# Mutating a minibinder against a Marinobacter VRR-NUC protein

The target was a VRR-NUC domain-containing protein from Marinobacter sp.

Target sequence: MAKEKGLWLLLRENLEGIHLQRIETGMTGSGVPDVNGCGWGKEFWIELKEIHSGNQLTLRPMQVSWLAKRAMHGGQVFVLARKNDELKLFHIDSLSGIKELVSEGFKHKALVTLTKPYEWERLTGALLS

Starting minibinder: MKKIYRQMLEVAEKVAGEKGIDESKLFADFEFFASIYEFFEDNGLPIDSAEEAIKNFKEYLEQ

A model of the two together, with the target as the first chain:
Amino acid sequence: MAKEKGLWLLLRENLEGIHLQRIETGMTGSGVPDVNGCGWGKEFWIELKEIHSGNQLTLRPMQVSWLAKRAMHGGQVFVLARKNDELKLFHIDSLSGIKELVSEGFKHKALVTLTKPYEWERLTGALLS
Amino acid sequence: MKKIYRQMLEVAEKVAGEKGIDESKLFADFEFFASIYEFFEDNGLPIDSAEEAIKNFKEYLEQ
Repeated sequence: MAKEKGLWLLLRENLEGIHLQRIETGMTGSGVPDVNGCGWGKEFWIELKEIHSGNQLTLRPMQVSWLAKRAMHGGQVFVLARKNDELKLFHIDSLSGIKELVSEGFKHKALVTLTKPYEWERLTGALLS
Repeated sequence: MKKIYRQMLEVAEKVAGEKGIDESKLFADFEFFASIYEFFEDNGLPIDSAEEAIKNFKEYLEQ
């Protein structure tokens, strides 16, 4: 959705050495994540979320389905959430894992947590790990 | 939400017939998809309308 456009632009402007592609709205209706990326032979997908209040990560059932299924096939899939300029990267490794993320929301244990000034190399390193 | 799960099973049977496969080959897909909706319902999270959920499940099976 257009709500996450600012977070997309932030990634595009700051992640170096990685090919990023924003996925257009017509393809996201089936739960396909907002961003596909590749670097050093490793491909990944990121669902982007802006959290304006509270801690709830609002994922639709189709988004949960897509992320979980890709992870079950060994794909590298993530949720990147921003709340009050804090960035958290969550790695999705299973259906149970993404259910825990949805249940706990932004308080869930993140693979990476960034505050300003953002250390982008930490985010890139996690995406390619 | 029990009605929606019964309708999902009916969709799985229909899709299996259209593909010429046994319905049991779609049982894991049904359980996977249904458990996501059960989770959303159990936690009071927003879900699709019943009509949209059935459409999404059919699309999921057909991919």

However believable they look, the structures and binding effects below were all computed, not measured.

1. The binder mutations Y37E+P46A+Q63N made predicted affinity fall far below that of the starting design, the first incumbent. Binder Tyr37 in helix 2 had rested against target Pro61. In the binder's loops, Pro46 had grazed target Gln56 and Pro61, while Gln63 had no lasting partner. The variant could not be placed reliably on the target. A charge beside the nonpolar proline ring may have been unfavorable, but that change was not isolated.

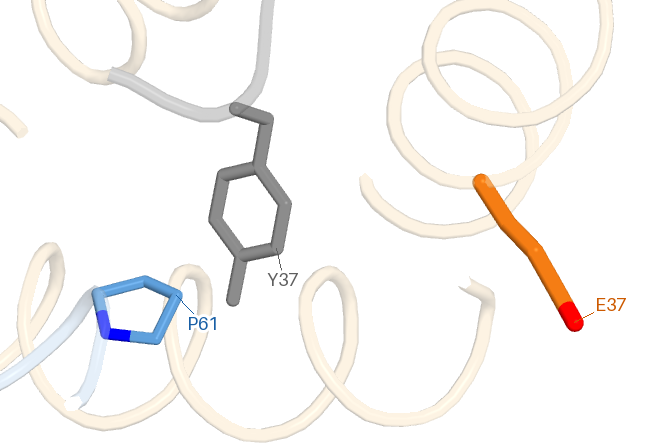
Y37E near target Pro61, overlaid on the incumbent's pose, with the old side chain gray, the new one orange and the target blue. Throughout, dashed lines are the polar contacts of just the one model drawn; only those that persist from model to model count as bonds in the text.

2. F32E+Y37F+F40Y was predicted to diminish binding greatly. All three sites lay in binder helix 2. Phe32 had covered target Ser65, Ala68, Lys69, Met72 and Leu95, and binder Phe40 had met target Leu59, Arg60, Pro61 and Val64. No dependable binding mode emerged. Burying a glutamate against methionine and leucine would be costly, although the two aromatic swaps could also have contributed.

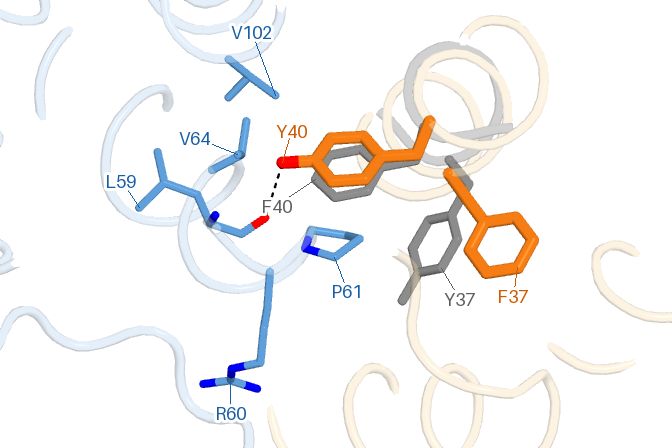
F40Y and Y37F beside target Leu59, Arg60, Pro61, Val64 and Val102.

3. With Y37H+N56V+Q63K, predicted affinity fell steeply. Binder Tyr37 had contacted target Pro61, and binder Asn56 in helix 3 had contacted target Met62. The variant's position was too uncertain to show what replaced those contacts, so the cause remained open.

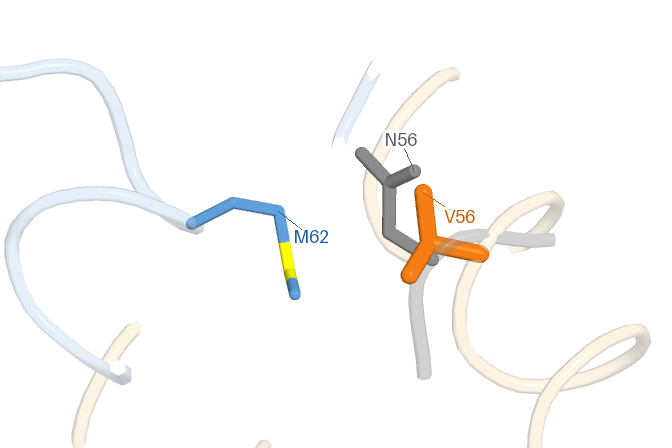
N56V next to target Met62.

4. N43L+E59I raised predicted affinity and became the incumbent. Neither original residue had touched the target consistently. Now Leu43 in binder helix 2 reached target Ser103, and Ile59 in binder helix 3 lay against target Met62. Binder Gln63 also gained a hydrogen bond to the backbone of target Ser30. The two aliphatic side chains plausibly extended the buried surface, with isoleucine a natural partner for methionine, though their separate shares were unknown.

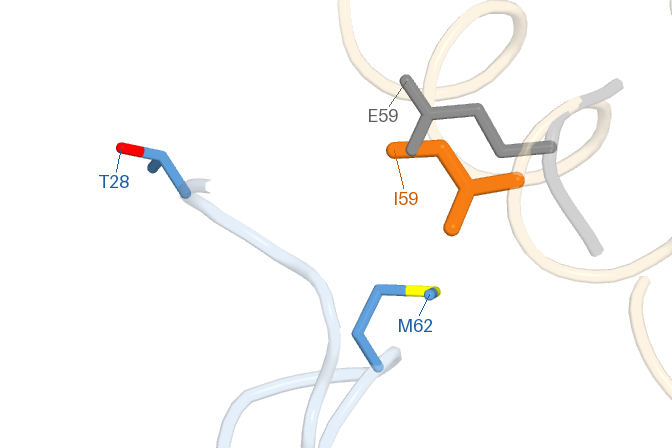
E59I with target Thr28 and Met62.

5. F33M+I36L+Y37F sent predicted affinity sharply down from the new incumbent. In binder helix 2, Phe33 had leaned on target Met62 and Ser65, while binder Ile36 had nestled among target Pro61, Val64, Ser65 and Leu95. Although all three replacements were conservative and nonpolar, no reliable complex was obtained. This suggested that shape, or perhaps the hydroxyl of binder Tyr37, mattered beyond simple hydrophobicity.

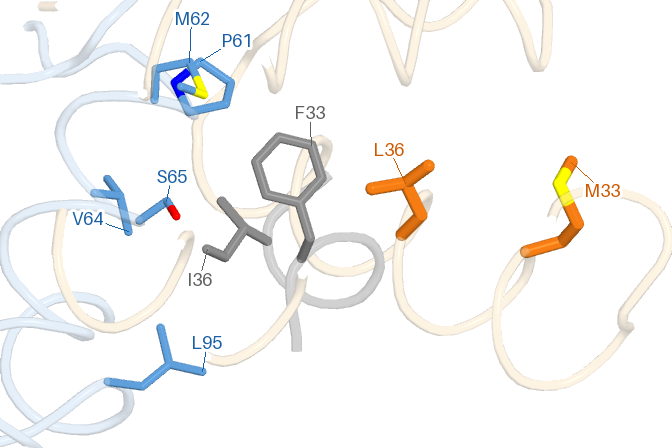
I36L and F33M overlaid on the incumbent's pose, among target Pro61, Met62, Val64, Ser65 and Leu95.

6. For F32A+F33R+D48Y, the prediction was much weaker binding. Binder Phe32 and Phe33 had together covered a patch including target Met62, Ala68, Met72 and Leu95, whereas binder loop residue Asp48 had only brushed target Pro61. The variant had no trustworthy placement. Deleting one ring and replacing its neighbor with a charge probably left that nonpolar patch poorly matched.

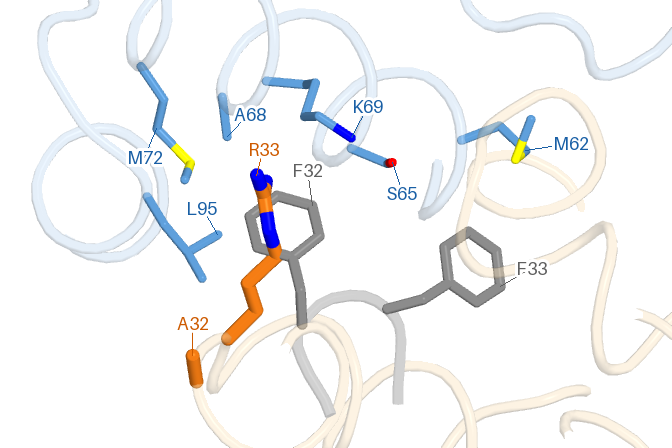
F32A and F33R superimposed on the incumbent's pose, facing target Met62, Ser65, Ala68, Lys69, Met72 and Leu95.

7. L43M+N56V+Q63F was predicted to diminish binding severely. Binder Met43 still reached target Ser103, and binder Val56 still met target Met62. At the binder's C-terminus, however, Phe63 found no steady partner, and the hydrogen bond to the target Ser30 backbone disappeared. A phenyl ring cannot donate such a bond, and losing it with nothing in return may explain part of the drop.

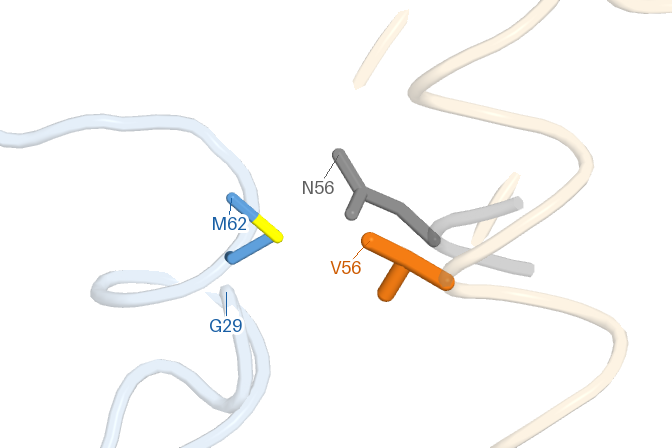
N56V near target Gly29 and Met62.

8. D48N+N56D left predicted affinity about the same, and the incumbent was kept. Binder Asn48 gave up a marginal touch on target Pro61, while binder Asp56 sat against target Met62 as the asparagine had. Both swaps preserved side-chain shape and together conserved net charge, which may be why they were tolerated.

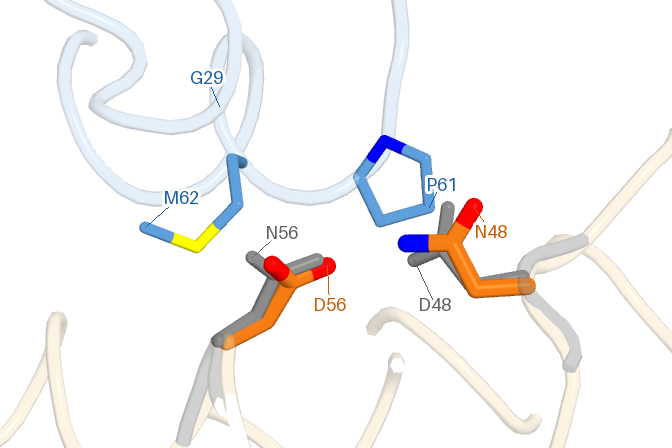
N56D and D48N with target Gly29, Pro61 and Met62.

9. After S35A+F40V, predicted affinity fell a long way. Binder Ser35 in helix 2 had only skimmed target Leu95 and Lys99, but binder Phe40 had spanned target Leu59, Arg60, Pro61 and Val64. The variant could not be positioned with confidence. Valine has far less reach than phenylalanine, making F40V the likelier, though unproven, cause.

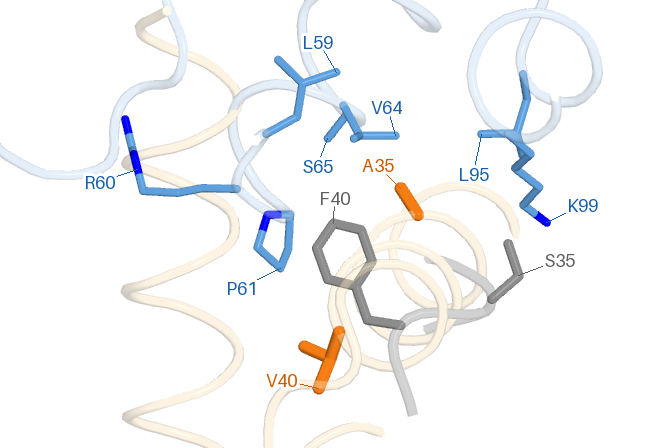
F40V and S35A overlaid on the incumbent's pose, near target Leu59, Arg60, Pro61, Val64, Leu95 and Lys99.

10. F40R+Y60H brought a large fall in predicted affinity. Binder Arg40 hydrogen-bonded to the target Leu59 backbone and still touched Pro61, but lacked the ring's contacts with target Arg60 and Val64. In binder helix 3, His60 replaced a lightly engaged tyrosine, forming a hydrogen bond to target Ser65 and a backbone hydrogen bond to target Lys69. Meanwhile binder Ile36 lost target Leu95. The new polar bonds apparently did not repay the lost nonpolar packing.

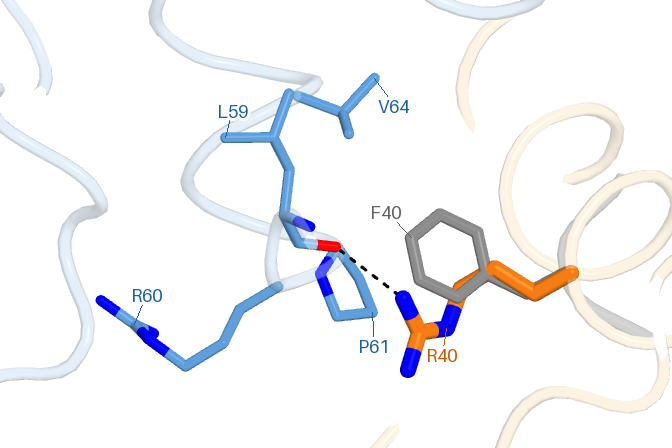
F40R against target Leu59, Arg60, Pro61 and Val64.

11. The variant F40Y+N56D+I59E was predicted to bind far more weakly. Binder Tyr40 kept the phenylalanine's contacts, adding target Val102 and a hydrogen bond to the target Leu59 backbone, and binder Leu45 picked up target Gln56. The binder's other side loosened: Glu59 left target Met62 and merely grazed target Gly29, binder Asp56 scarcely reached that methionine, and binder Gln63 lost its hydrogen bond. Since N56D had been tolerated in variant 8, I59E seemed the main suspect, though a cost from burying the tyrosine hydroxyl remained possible.

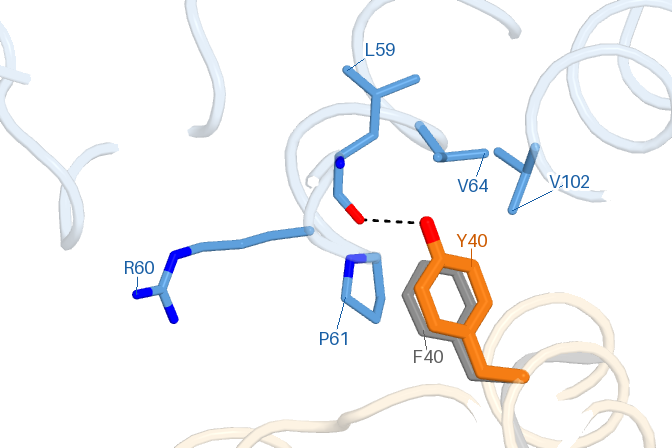
F40Y among target Leu59, Arg60, Pro61, Val64 and Val102.

12. With N56W+I59Y, predicted affinity dropped heavily. Binder Trp56 spread over target Thr28, Gly29, Ser30 and Met62. Binder Tyr59 touched target Ser30 instead of Met62, and the bond from binder Gln63 to that serine's backbone vanished. Two bulky rings on helix 3 may have crowded this target loop, so that touching more of it brought no benefit.

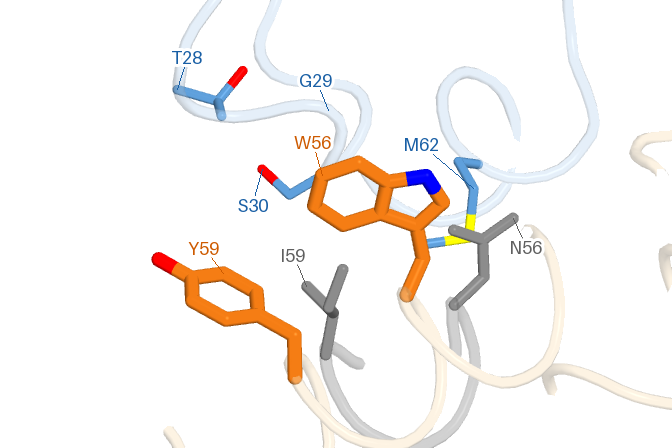
N56W and I59Y beside target Thr28, Gly29, Ser30 and Met62.

13. F32I+F39L+S49P was predicted to boost binding, and all three mutations were carried forward. Binder Ile32 retained target Met72 and Leu95 while releasing Ser65 and Ala68, and binder Leu39 kept target Lys99 and Val102. Elsewhere, binder Phe40 gained target Val102 and binder Tyr60 made a backbone hydrogen bond to target Lys69, although binder Phe33 and Tyr37 lost target Met62 and Pro61, respectively. The smaller nonpolar side chains may have let helix 2 settle differently. Binder Pro49 made no steady contact but could have stiffened its loop.

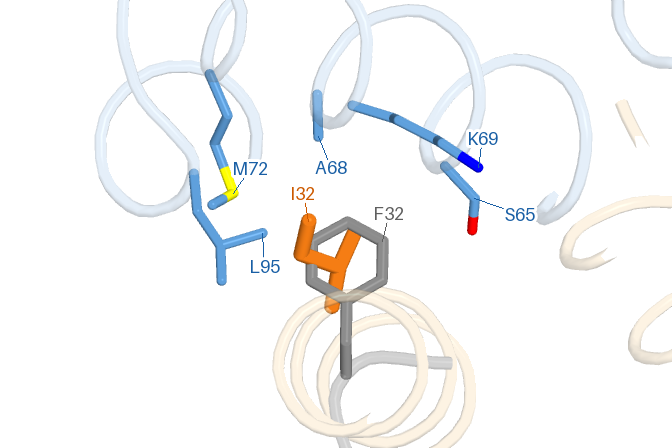
F32I facing target Ser65, Ala68, Lys69, Met72 and Leu95.

14. D29E+I36K+F40L lowered predicted affinity drastically relative to that incumbent. Asp29 in binder helix 2 had formed a salt bridge with target Lys69, while binder Ile36 and Phe40 had shared target Pro61 and Val64. No credible arrangement was found for the variant. Glutamate preserved the charge, so lysine in the nonpolar center and the missing ring were the more probable problems.

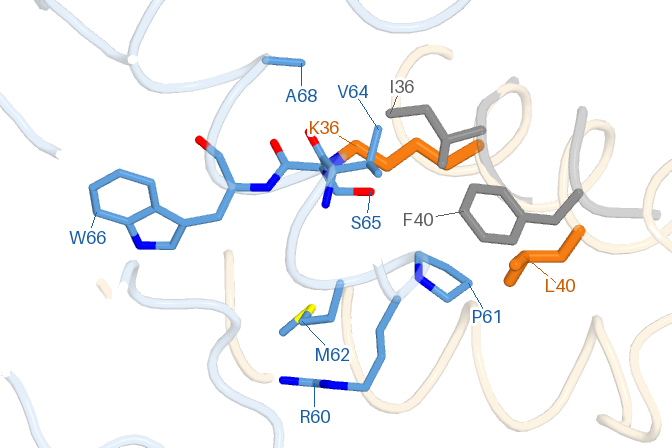
I36K and F40L superimposed on the incumbent's pose, near target Arg60, Pro61, Met62, Val64 and Ser65.

15. I32T+I36V was predicted to diminish binding by a wide margin. Both binder isoleucines had touched target Leu95, the first also reaching target Met72 and the second Pro61, Val64 and Ser65. The variant's contacts could not be established. Both replacements kept beta branching but shed carbon, and threonine added a hydroxyl, so together they probably underfilled this hydrophobic surface.

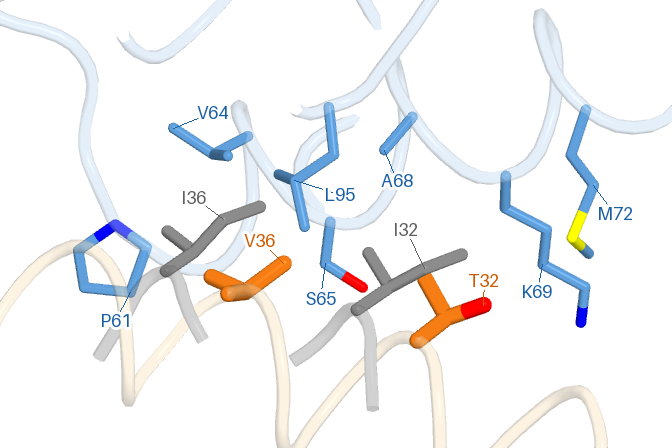
I36V and I32T with target Pro61, Val64, Ser65, Met72 and Leu95.

16. On introducing L45F+I59R, predicted affinity fell sharply. Binder loop residue Leu45 had lain against target Gln56, and binder Ile59 against target Met62. The modelled complex became unreliable. As in variant 11, a charge at binder position 59 accompanied a large loss, consistent with a nonpolar preference there, but the bigger side chain at 45 could also have interfered.

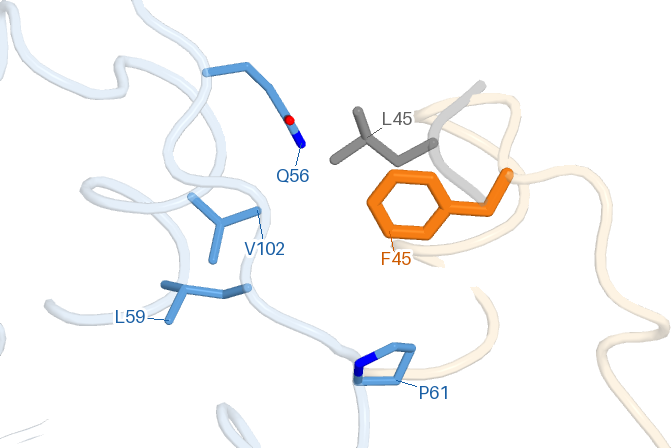
L45F overlaid on the incumbent's pose, beside target Gln56, Leu59, Pro61 and Val102.

17. With E13K+N56D+Q63M, predicted affinity rose, and this variant took over as incumbent. Binder Met63 exchanged the bond to target Ser30 for contacts with target Trp66 and Lys69, plus a backbone hydrogen bond to that lysine. Binder Asp56 settled against target Met62, while Lys13 in binder helix 1 had no steady target partner. Binder Ser35 gained a hydrogen bond to target Lys99, binder Tyr37 regained target Pro61, and binder Leu43 reached target Val102. Flexible methionine suits an indole ring and a lysine's carbon chain, so Q63M was a plausible contributor, but it was never tested alone.

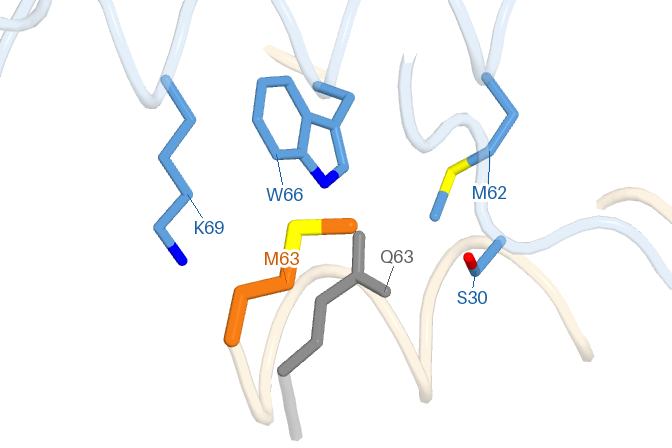
Q63M near target Ser30, Met62, Trp66 and Lys69.

18. S35D+I36W+L39I was predicted to diminish binding greatly. In the incumbent, binder Ser35 and Leu39 had both engaged target Lys99, and binder Ile36 had fitted between target Pro61, Val64, Ser65 and Leu95. The variant gave no well-defined complex. Tryptophan was probably too large for that site, though the other mutations were not cleared.

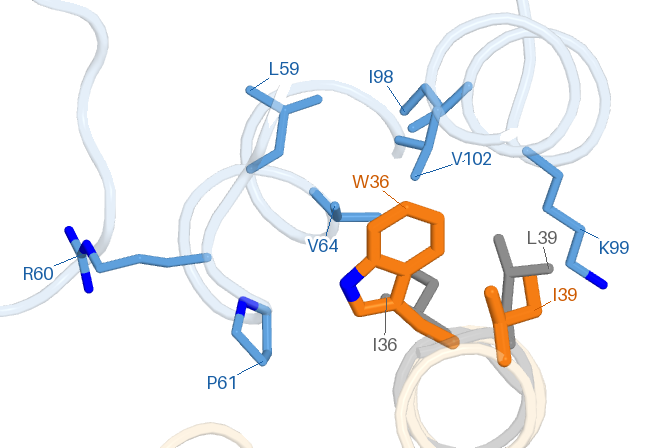
I36W and L39I among target Pro61, Val64, Ile98, Lys99 and Val102.

19. I36R+L45H+E52Q caused predicted affinity to fall steeply. Binder Ile36 had occupied the center of the interface, binder Leu45 had touched target Gln56, and Glu52 in binder helix 3 had made no lasting contact. The variant's placement was uncertain, but a long, charged arginine looked ill suited to target Pro61, Val64 and Leu95.

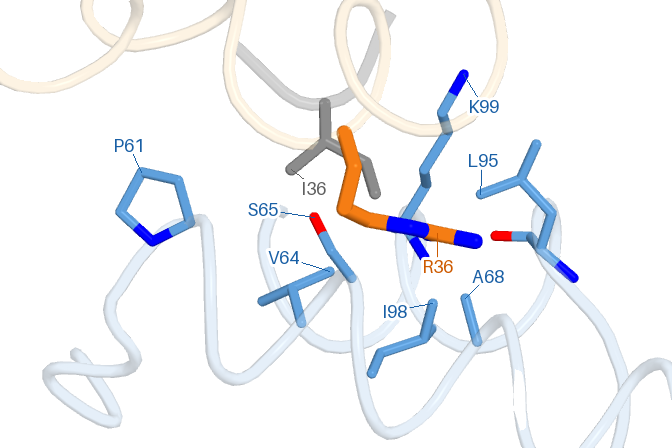
I36R superimposed on the incumbent's pose, facing target Pro61, Val64, Ser65, Ala68 and Leu95.

The best design overall was variant 17, with predicted affinity far above the start. It carried E13K+F32I+F39L+N43L+S49P+N56D+E59I+Q63M.

Final sequence: MKKIYRQMLEVAKKVAGEKGIDESKLFADFEIFASIYELFEDLGLPIDPAEEAIKDFKIYLEM

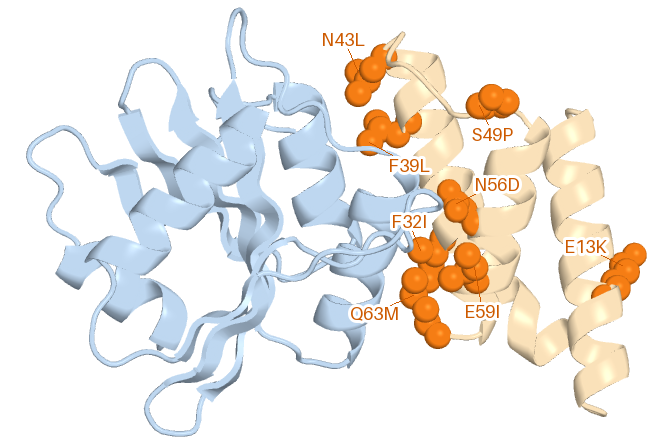
The whole final complex, with the target pale blue, the binder pale orange and side chains that differ from the start as orange spheres.

For this target, the predictions favored a closely fitted nonpolar face on binder helix 2. At its center were Ile36, against target Pro61, Val64, Ser65 and Leu95, and binder Phe40, against target Leu59, Arg60, Pro61, Val64 and Val102. Binder Phe33 and Tyr37 supplied rings for target Met62 and Pro61. Medium-sized aliphatic residues suited the flanks: binder Ile32 for target Met72 and Leu95, and binder Leu39 and Leu43 around target Val102.

Toward the binder's C-terminus, they favored nonpolar Ile59 and a compact Asp or Asn at 56 beside target Met62, binder Tyr60 across target Met62, Ser65 and Lys69, and binder Met63 against target Trp66. Polar partners for the target's lysines completed the interface, with binder Asp29 pairing with Lys69 and binder Ser35 with Lys99.

The predictions disfavored every variant that altered binder Ile36 or Phe40, even conservatively, and likewise those altering Phe33, Tyr37 or Leu45. They also argued against polar residues at binder position 32, charges at 59, bulky rings at 56 and 59 together, and trading nonpolar packing for hydrogen bonds. Because the mutations always came in groups, these preferences for individual positions remained inferences.